# Side-chain changes in a minibinder against a bacterial cytoplasmic protein

How can a small helical protein cover a surface where oily and charged side chains lie side by side? Burying the oily ones is generally favorable, whereas a charge stripped of its water needs a partner. This site, formed by strands and a neighboring helix, posed that problem. The target was a cytoplasmic protein, or possibly one domain of it, from bacteria of the candidate phyla.

Target sequence: MSSMNPADLKMDAASLYREEVYTDRKIGTIRVMTPVTALGGPDSSRPVVYIGETQLLTSGGLLPLAFQIEAATLAEAVEKFAAGASEAVERTRREIERLHREASSSIITPDRIPGGFDPMGGPGGMPPGGKIRLR

Starting sequence of the 65-residue binder: SEEFEELLLALFREAVRRARRARGDDPARIIAYEMARHILQRAERYGEGGLSYEEMREEFRRLRQ

The two are predicted to dock like this:
Amino acid sequence: MSSMNPADLKMDAASLYREEVYTDRKIGTIRVMTPVTALGGPDSSRPVVYIGETQLLTSGGLLPLAFQIEAATLAEAVEKFAAGASEAVERTRREIERLHREASSSIITPDRIPGGFDPMGGPGGMPPGGKIRLR
Amino acid sequence: SEEFEELLLALFREAVRRARRARGDDPARIIAYEMARHILQRAERYGEGGLSYEEMREEFRRLRQ
Repeated sequence: MSSMNPADLKMDAASLYREEVYTDRKIGTIRVMTPVTALGGPDSSRPVVYIGETQLLTSGGLLPLAFQIEAATLAEAVEKFAAGASEAVERTRREIERLHREASSSIITPDRIPGGFDPMGGPGGMPPGGKIRLR
Repeated sequence: SEEFEELLLALFREAVRRARRARGDDPARIIAYEMARHILQRAERYGEGGLSYEEMREEFRRLRQ
């Protein structure tokens, strides 16, 4: 029944990152994922990833958002943050609308297997036309 | 609120789906993984999600494997 395998707790040395977090304590956060070897040195076989993090104000609260920033330096990521955040907000708004629409029509969709049995009785949980803001 | 918790769950599931579709070394997987992790952490920190929090925690654990 319950079987905890110690191998399930092994850290993957080939997947290590040095993680650095930078924030202006107002608009958001930039997380830099720098790949490293098991000895802590640079691993040039994997890309450095810059992740922008912000919050989207919805009628129900602040929604966390994460998005990739195409950058080679922290300064570049800072310069590109606003554009990346704006794109992520718009993408998330469209995604919420799509998920809401699919939940409302999942029973009737001919292209779907009819075995989906998690229909919600109400309309989706997100009101149409909800206001979107960056934090 | 219950509506916000449903939104968090829906967005979490989308992030997990994207992370599963992406190849292991693709930055898109990292982004999707981080989005899922942030939603889970928010649910834990503010007590949001209720029963959905346990579901999200289990799904996130499986994503790591």

None of these binders was made or assayed, so all structures and effects on binding are predictions. Each candidate was built from, and compared with, the parent sequence, meaning the best design up to that point.

1. The first candidate carried E3L/R18H in binder helix 1. Glu3 had no stable partner, while Arg18 formed a salt bridge with target Glu95 and lay near the like charge of target Arg91. The pair was flagged as probably binding far more loosely than the parent sequence. No reliable complex emerged. Losing the salt bridge may have contributed, since histidine is shorter than arginine and mostly neutral, but the changes were not separated.

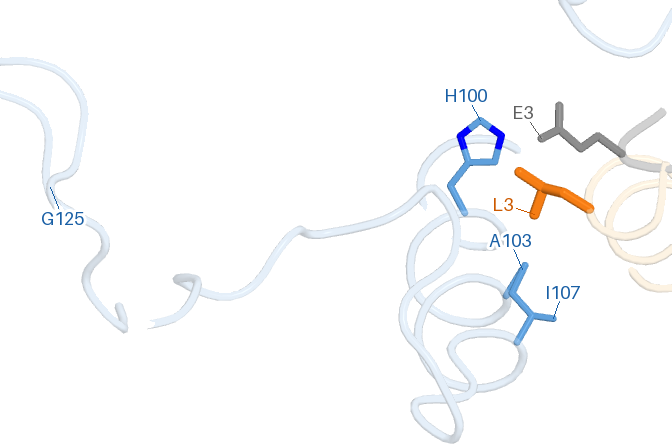
E3L is shown with target His100, Ala103 and Ile107, with the old side chain in gray, the new one in orange and target residues in blue. Dashes in these pictures mark polar contacts in a single prediction; the description keeps to bonds found in a majority of the models.

2. Next came E3T/F4K/H38K. Binder Glu3 was free of the target, Phe4 lay on target Gly60 and Gly61, and binder His38 hydrogen-bonded to target Glu53 while resting against Pro64. The prediction was a large regression from the parent sequence. The binding arrangement was uncertain, but a flexible, charged lysine plausibly made a poor substitute for a flat ring covering glycine backbone.

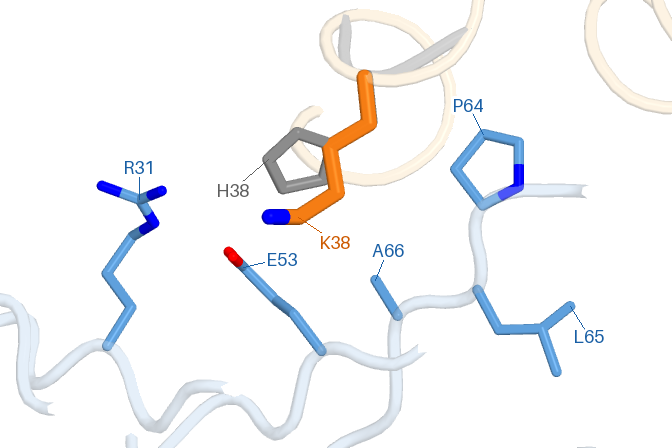
H38K is overlaid on the earlier design's pose, near target Arg31, Glu53 and Pro64.

3. P27E replaced a proline early in binder helix 2 that nestled against target Pro47 and Val49. In the model, this seemed to hurt binding. The candidate could not be placed with confidence. A likely reason is that glutamate brought a charge to a nonpolar patch and gave up proline's backbone rigidity.

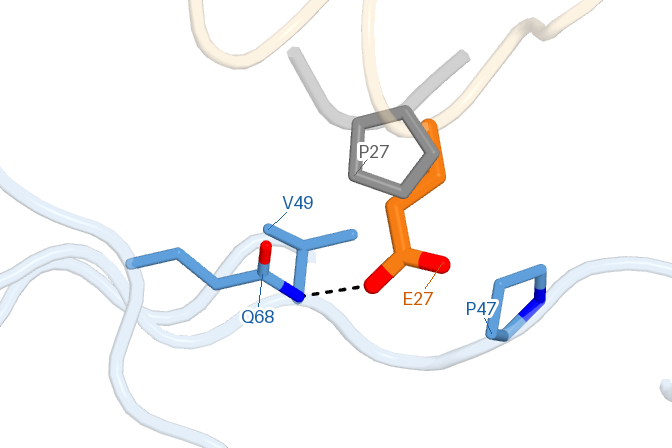
P27E is shown with target Pro47, Val49 and Gln68.

4. The binder was altered by E3D/L7F, shortening the unengaged Glu3 and enlarging Leu7, which touched target Ile96. Its predicted grip was greatly loosened. No dependable pose remained to inspect, though an aromatic ring may have been too bulky for the space that leucine filled between the helices.

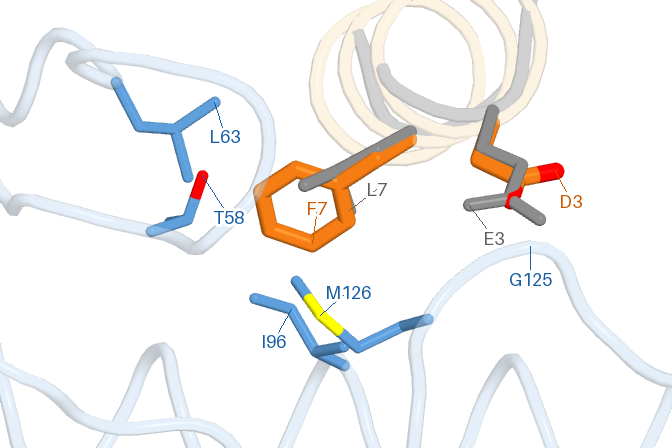
L7F and E3D are overlaid on the earlier design's pose, near target Thr58, Leu63 and Ile96.

5. E34Q/H38N changed successive turns of binder helix 2. Glu34 lay against target Ile51, close to the target's acidic Glu19 and Glu53, and binder His38 contacted target Glu53 and Pro64. This candidate was predicted to bind far more tightly and became the parent sequence. Gln34 kept the Ile51 contact and added target Arg31, while Asn38 touched only Pro64. Elsewhere, binder Glu14 lost its contact with target Glu95 and its salt bridge to Arg98. Replacing an acid with a similarly sized amide probably relieved repulsion, although the two changes must share the credit.

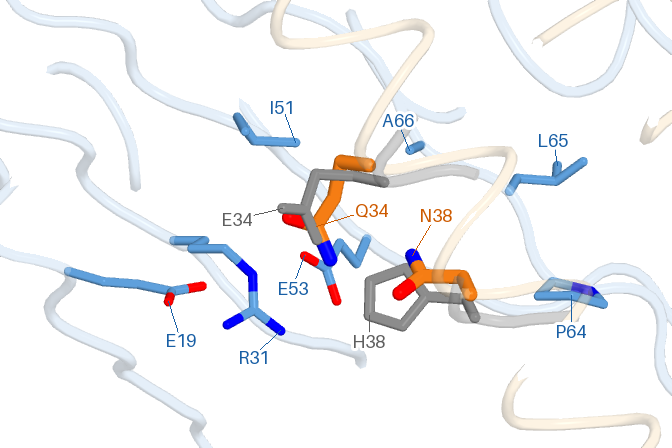
E34Q and H38N are shown with target Glu19, Arg31, Ile51, Glu53 and Pro64.

6. F4S/L11A/I31E replaced three hydrophobic binder residues. Phe4 had covered target Gly60 and Gly61, Leu11 had met target Leu63, and Ile31 had sat among target Ile51, Phe67 and Gln68. The computed result was a steep step back from the parent sequence. The pose was unresolved, presumably because both contacting helices had lost nonpolar surface at once.

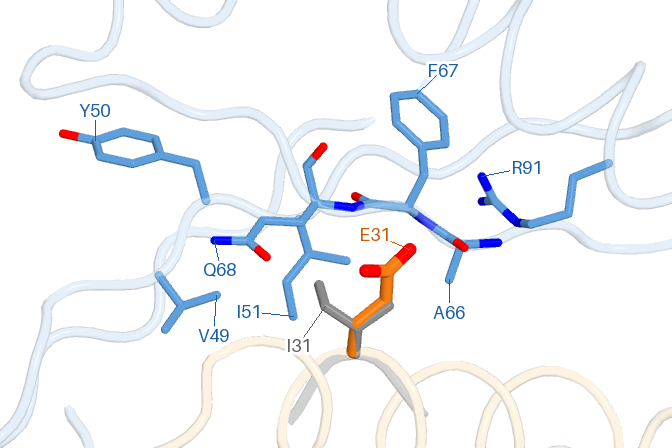
I31E is overlaid on the earlier design's pose, near target Ile51, Phe67 and Gln68.

7. A10S/Q34N changed binder Ala10, which grazed target Leu99, and binder Gln34, which leaned on target Arg31 and Ile51. Together they appeared to hurt predicted binding badly. The binder shifted, Ser10 made no lasting contact, and binder Ile30 reached target Met33. Asn34 still touched Ile51 and hydrogen-bonded to target Arg31 and Glu53. The shorter amide may have made those bonds at the expense of the overall fit.

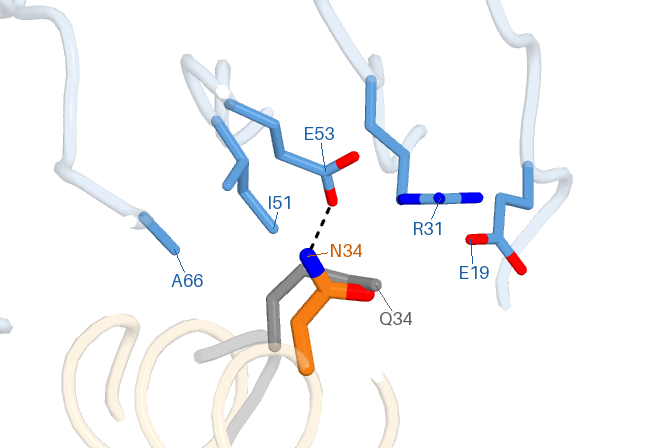
Q34N is shown with target Arg31, Ile51 and Glu53.

8. F4I/R64K altered binder Phe4, on the target's glycine pair, and Arg64 in binder helix 3, which only brushed target Asp8. The modelled grip became much weaker. No trustworthy pose was found. Because lysine preserved the charge of a marginal contact, suspicion fell mainly on the branched isoleucine, which cannot lie flat as a ring does.

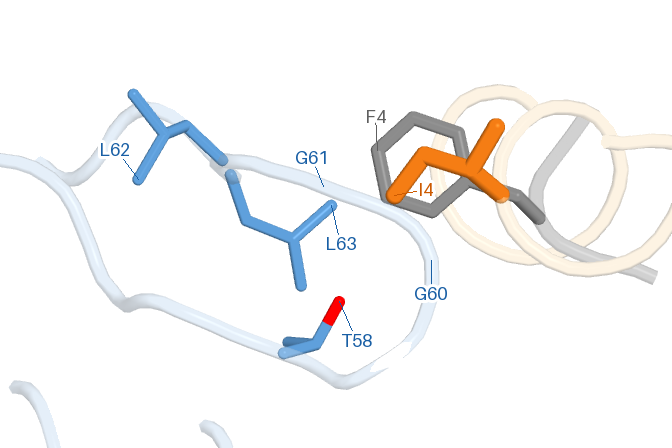
F4I is shown with target Gly60, Gly61 and Leu63.

9. In I31Y/R61N, the outgoing binder residues were Ile31, against target Ile51, Phe67 and Gln68, and Arg61, salt-bridged to target Asp8. The prediction marked this candidate as probably far looser than the parent sequence. Its placement was uncertain. Crowding by tyrosine, loss of the charge pair, or both could have been responsible.

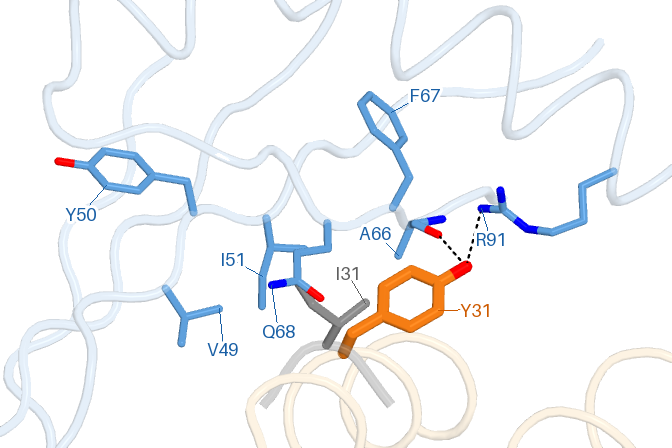
I31Y is shown with target Ile51, Phe67 and Gln68.

10. D26E lengthened binder Asp26, which had no persistent target contact, by one methylene group. The computed result was an improvement, and the change joined the parent sequence. Glu26 hydrogen-bonded to target Tyr17. Binder Ile30 also gained contact with target Ile51, and binder Asn38 a hydrogen bond to target Glu53. The extra reach apparently let the acid find the tyrosine and helped seat helix 2.

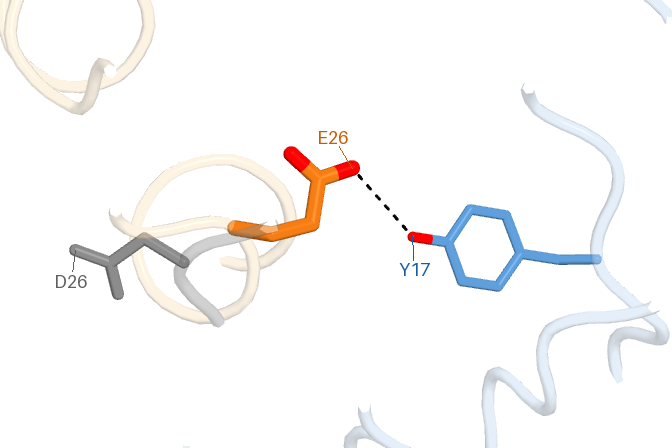
D26E is shown with target Tyr17.

11. Q34N was then tried alone, shortening the binder glutamine that rested on target Arg31 and Ile51. It seemed to harm modelled binding severely. Asn34 kept Ile51 and hydrogen-bonded to target Glu53, but no longer lay against Arg31. Both side chains end in an amide, so glutamine's length probably mattered, and a new hydrogen bond did not compensate.

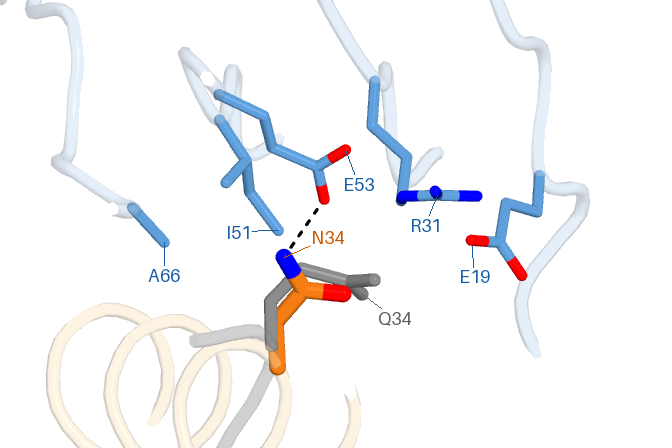
Q34N is shown among target Glu19, Arg31, Ile51, Glu53 and Ala66.

12. The binder was altered by M35L, at a methionine stretched across target Pro64, Leu65 and Ala66. Its expected grip stayed about as it was, and Met35 was retained. Leu35 touched only Leu65 and Ala66, the pose moved, and binder Arg37 lost a salt bridge to target Glu19. Leucine seemingly supplied enough nonpolar surface for this stretch of strand.

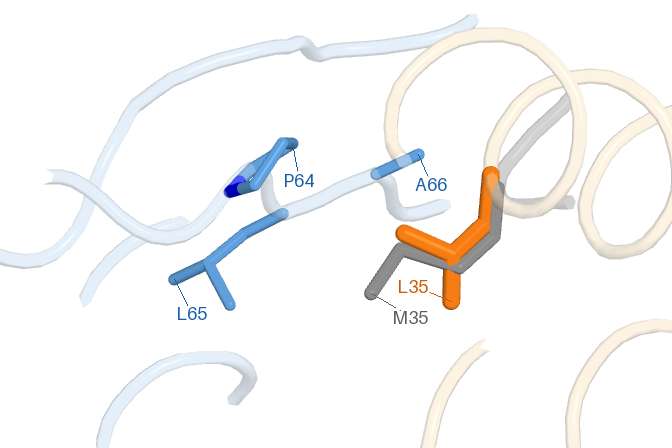
M35L is shown with target Pro64, Leu65 and Ala66.

13. A10H/I30V enlarged binder Ala10, next to target Leu99, and trimmed binder Ile30, which touched target Tyr17, Val49 and Ile51. Predicted binding was about indistinguishable from that of the parent sequence, which was kept. His10 added a hydrogen bond to target Glu95, and Val30 traded Ile51 for target Met33. Binder Phe4 also reached target Leu62 and Leu63, and binder Glu26 met target Pro47. The added contacts brought no evident benefit.

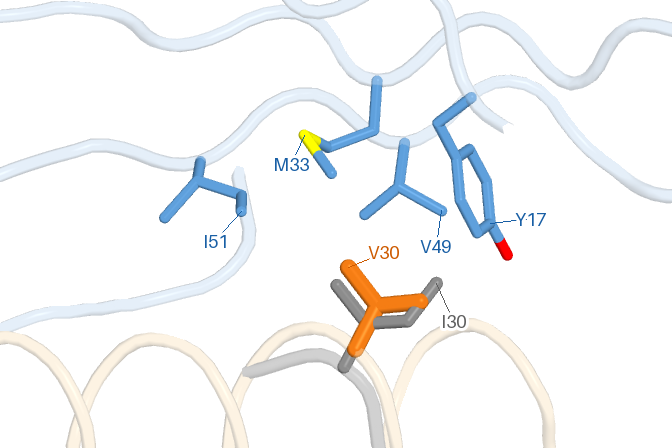
I30V is shown with target Tyr17, Met33, Val49 and Ile51.

14. E2N/E26D/P27Q followed. In the binder, Glu2 had no regular partner, Glu26 bonded to target Tyr17, and Pro27 sat on target Pro47 and Val49. The prediction was a regression from the parent sequence. In a shifted pose, Gln27 kept proline's contacts and hydrogen-bonded to target Gln68, and binder Gln65 bonded to target Asp8. Asp26, however, merely skimmed target Arg46, and all the contacts gained with D26E disappeared, which may explain the decline.

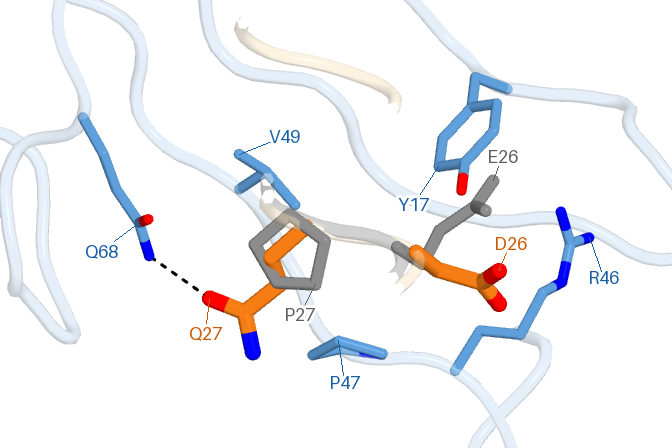
P27Q and E26D are shown with target Tyr17, Arg46, Pro47, Val49 and Gln68.

15. I31W put the largest side chain where binder Ile31 met target Ile51, Phe67 and Gln68. It appeared to damage computed binding heavily. Trp31 touched the same residues, so the contacts alone did not explain the result. Together with the earlier tyrosine candidate, it suggested limited room for a ring here.

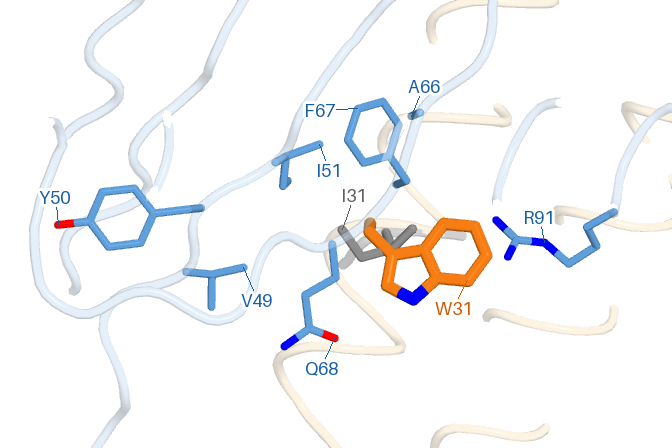
I31W is shown with target Ile51, Phe67 and Gln68.

16. A10H was tried by itself, at the binder alanine beside target Leu99. The predicted hold on the target was essentially unchanged, and the parent sequence stood. His10 lay against target Leu99 and Glu95, hydrogen-bonding to the latter, and binder Glu3 bonded to target His100. Binder Arg37 lost its salt bridge to target Glu19. The gains and the loss may have cancelled, or each may have been worth little in competition with water.

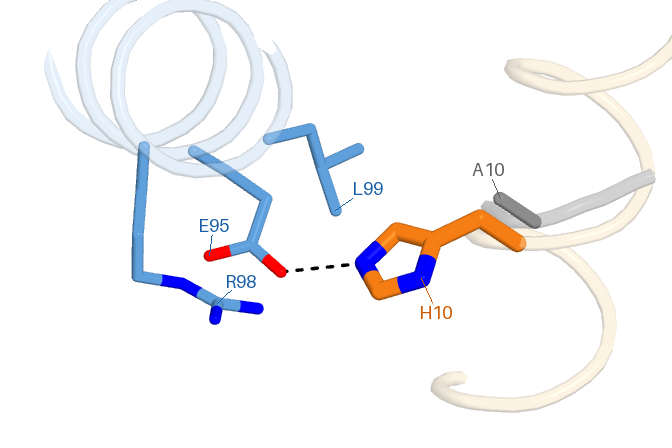
A10H is shown with target Glu95, Arg98 and Leu99.

17. A10H/I31V/E54R changed one residue in each binder helix. Ala10 touched target Leu99, Ile31 touched target Ile51, Phe67 and Gln68, and Glu54 had no sustained contact. The candidate was flagged as probably tighter in the prediction, and all three changes entered the parent sequence. His10 again bonded to target Glu95, Val31 kept isoleucine's partners, and Arg54 remained unengaged. Binder Phe4 gained target Leu63, while binder Ile30 lost Ile51 and binder Arg37 lost its salt bridge. Since A10H alone had been neutral, an easier fit for valine or an indirect charge effect from Arg54 may have helped, but neither was isolated.

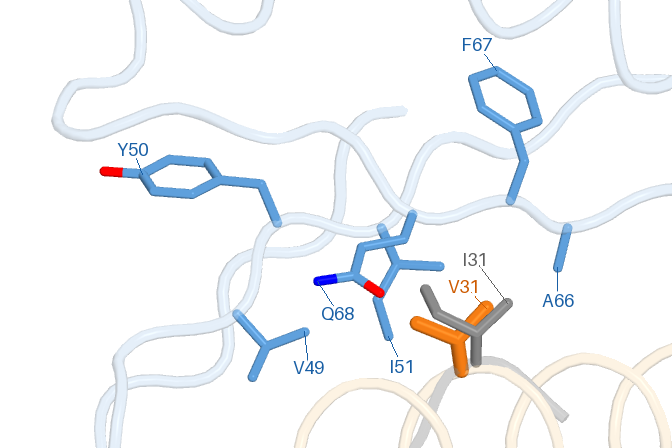
I31V is shown with target Ile51, Phe67 and Gln68.

18. F4V/P27A/Q34Y shrank two binder residues and enlarged another. Phe4 covered target Gly60, Gly61 and Leu63, Pro27 met target Pro47 and Val49, and Gln34 bonded to target Arg31 while touching Ile51. The modelled outcome was a large regression from the parent sequence. Val4 kept only Gly60 and Ala27 only Val49. Tyr34 hydrogen-bonded to target Glu19 and lay against Arg31, Met33 and Ile51. Binder Leu8 gained target Leu63, but binder Met35 lost target Pro64 and Leu65. Thinner packing and a bulky ring wedged under helix 2 could both have contributed.

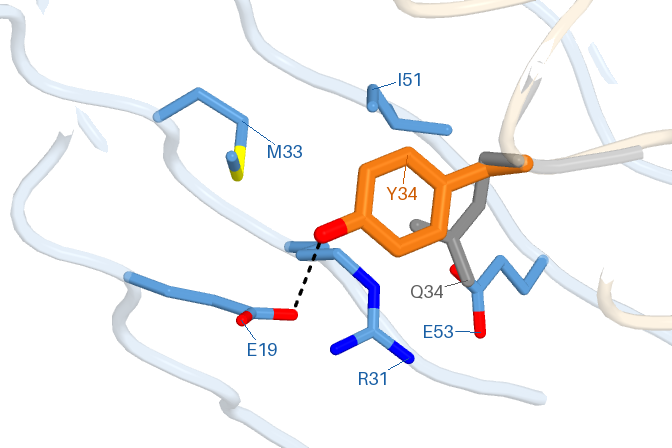
Q34Y is shown with target Glu19, Arg31, Met33, Ile51 and Glu53.

The best design overall was candidate 17, which carried A10H/D26E/I31V/E34Q/H38N/E54R. It had a confidently modelled interface and was predicted to bind far better than the starting design.

Final sequence: SEEFEELLLHLFREAVRRARRARGDEPARIVAYQMARNILQRAERYGEGGLSYREMREEFRRLRQ

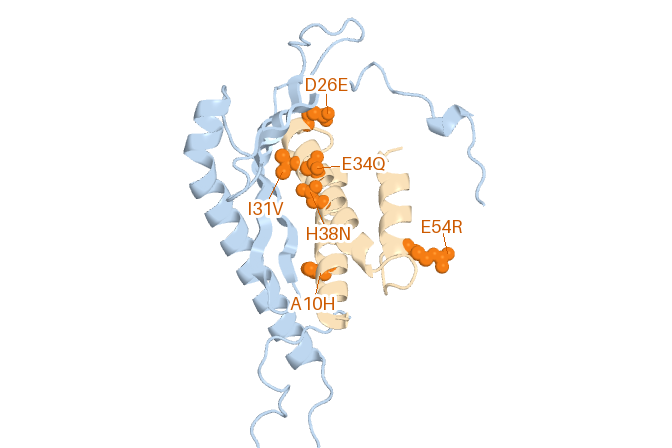
The final complex is shown with the target in pale blue, the binder in pale orange and the side chains that differ from the start as orange spheres.

Against this target, the predictions favored a binder whose helix 2 lay along the strands and presented neutral amides to the charged cluster of target Glu19, Arg31 and Glu53. Binder Gln34 and Asn38 together gave the largest gain, and asparagine appeared too short for position 34. At binder position 26, glutamate was preferred to aspartate, probably for its reach to target Tyr17.

Around these polar contacts, the predictions favored nonpolar binder residues of moderate size: Pro27 on target Pro47 and Val49, isoleucine or valine at positions 30 and 31, and methionine or leucine at 35. In helix 1, the best design kept Phe4 over the target's glycine pair, Leu7 on target Ile96 and Leu11 on target Leu63, although these were only ever changed in combinations. Binder position 10 accepted alanine or histidine, and binder Arg42, bonded to the backbone of target Leu62, was never varied. The predictions argued against large rings at position 31 and, less directly, against rings at 7 and 34, smaller replacements for Phe4, and charges on the nonpolar patches. An added hydrogen bond was not enough on its own to signal a better design.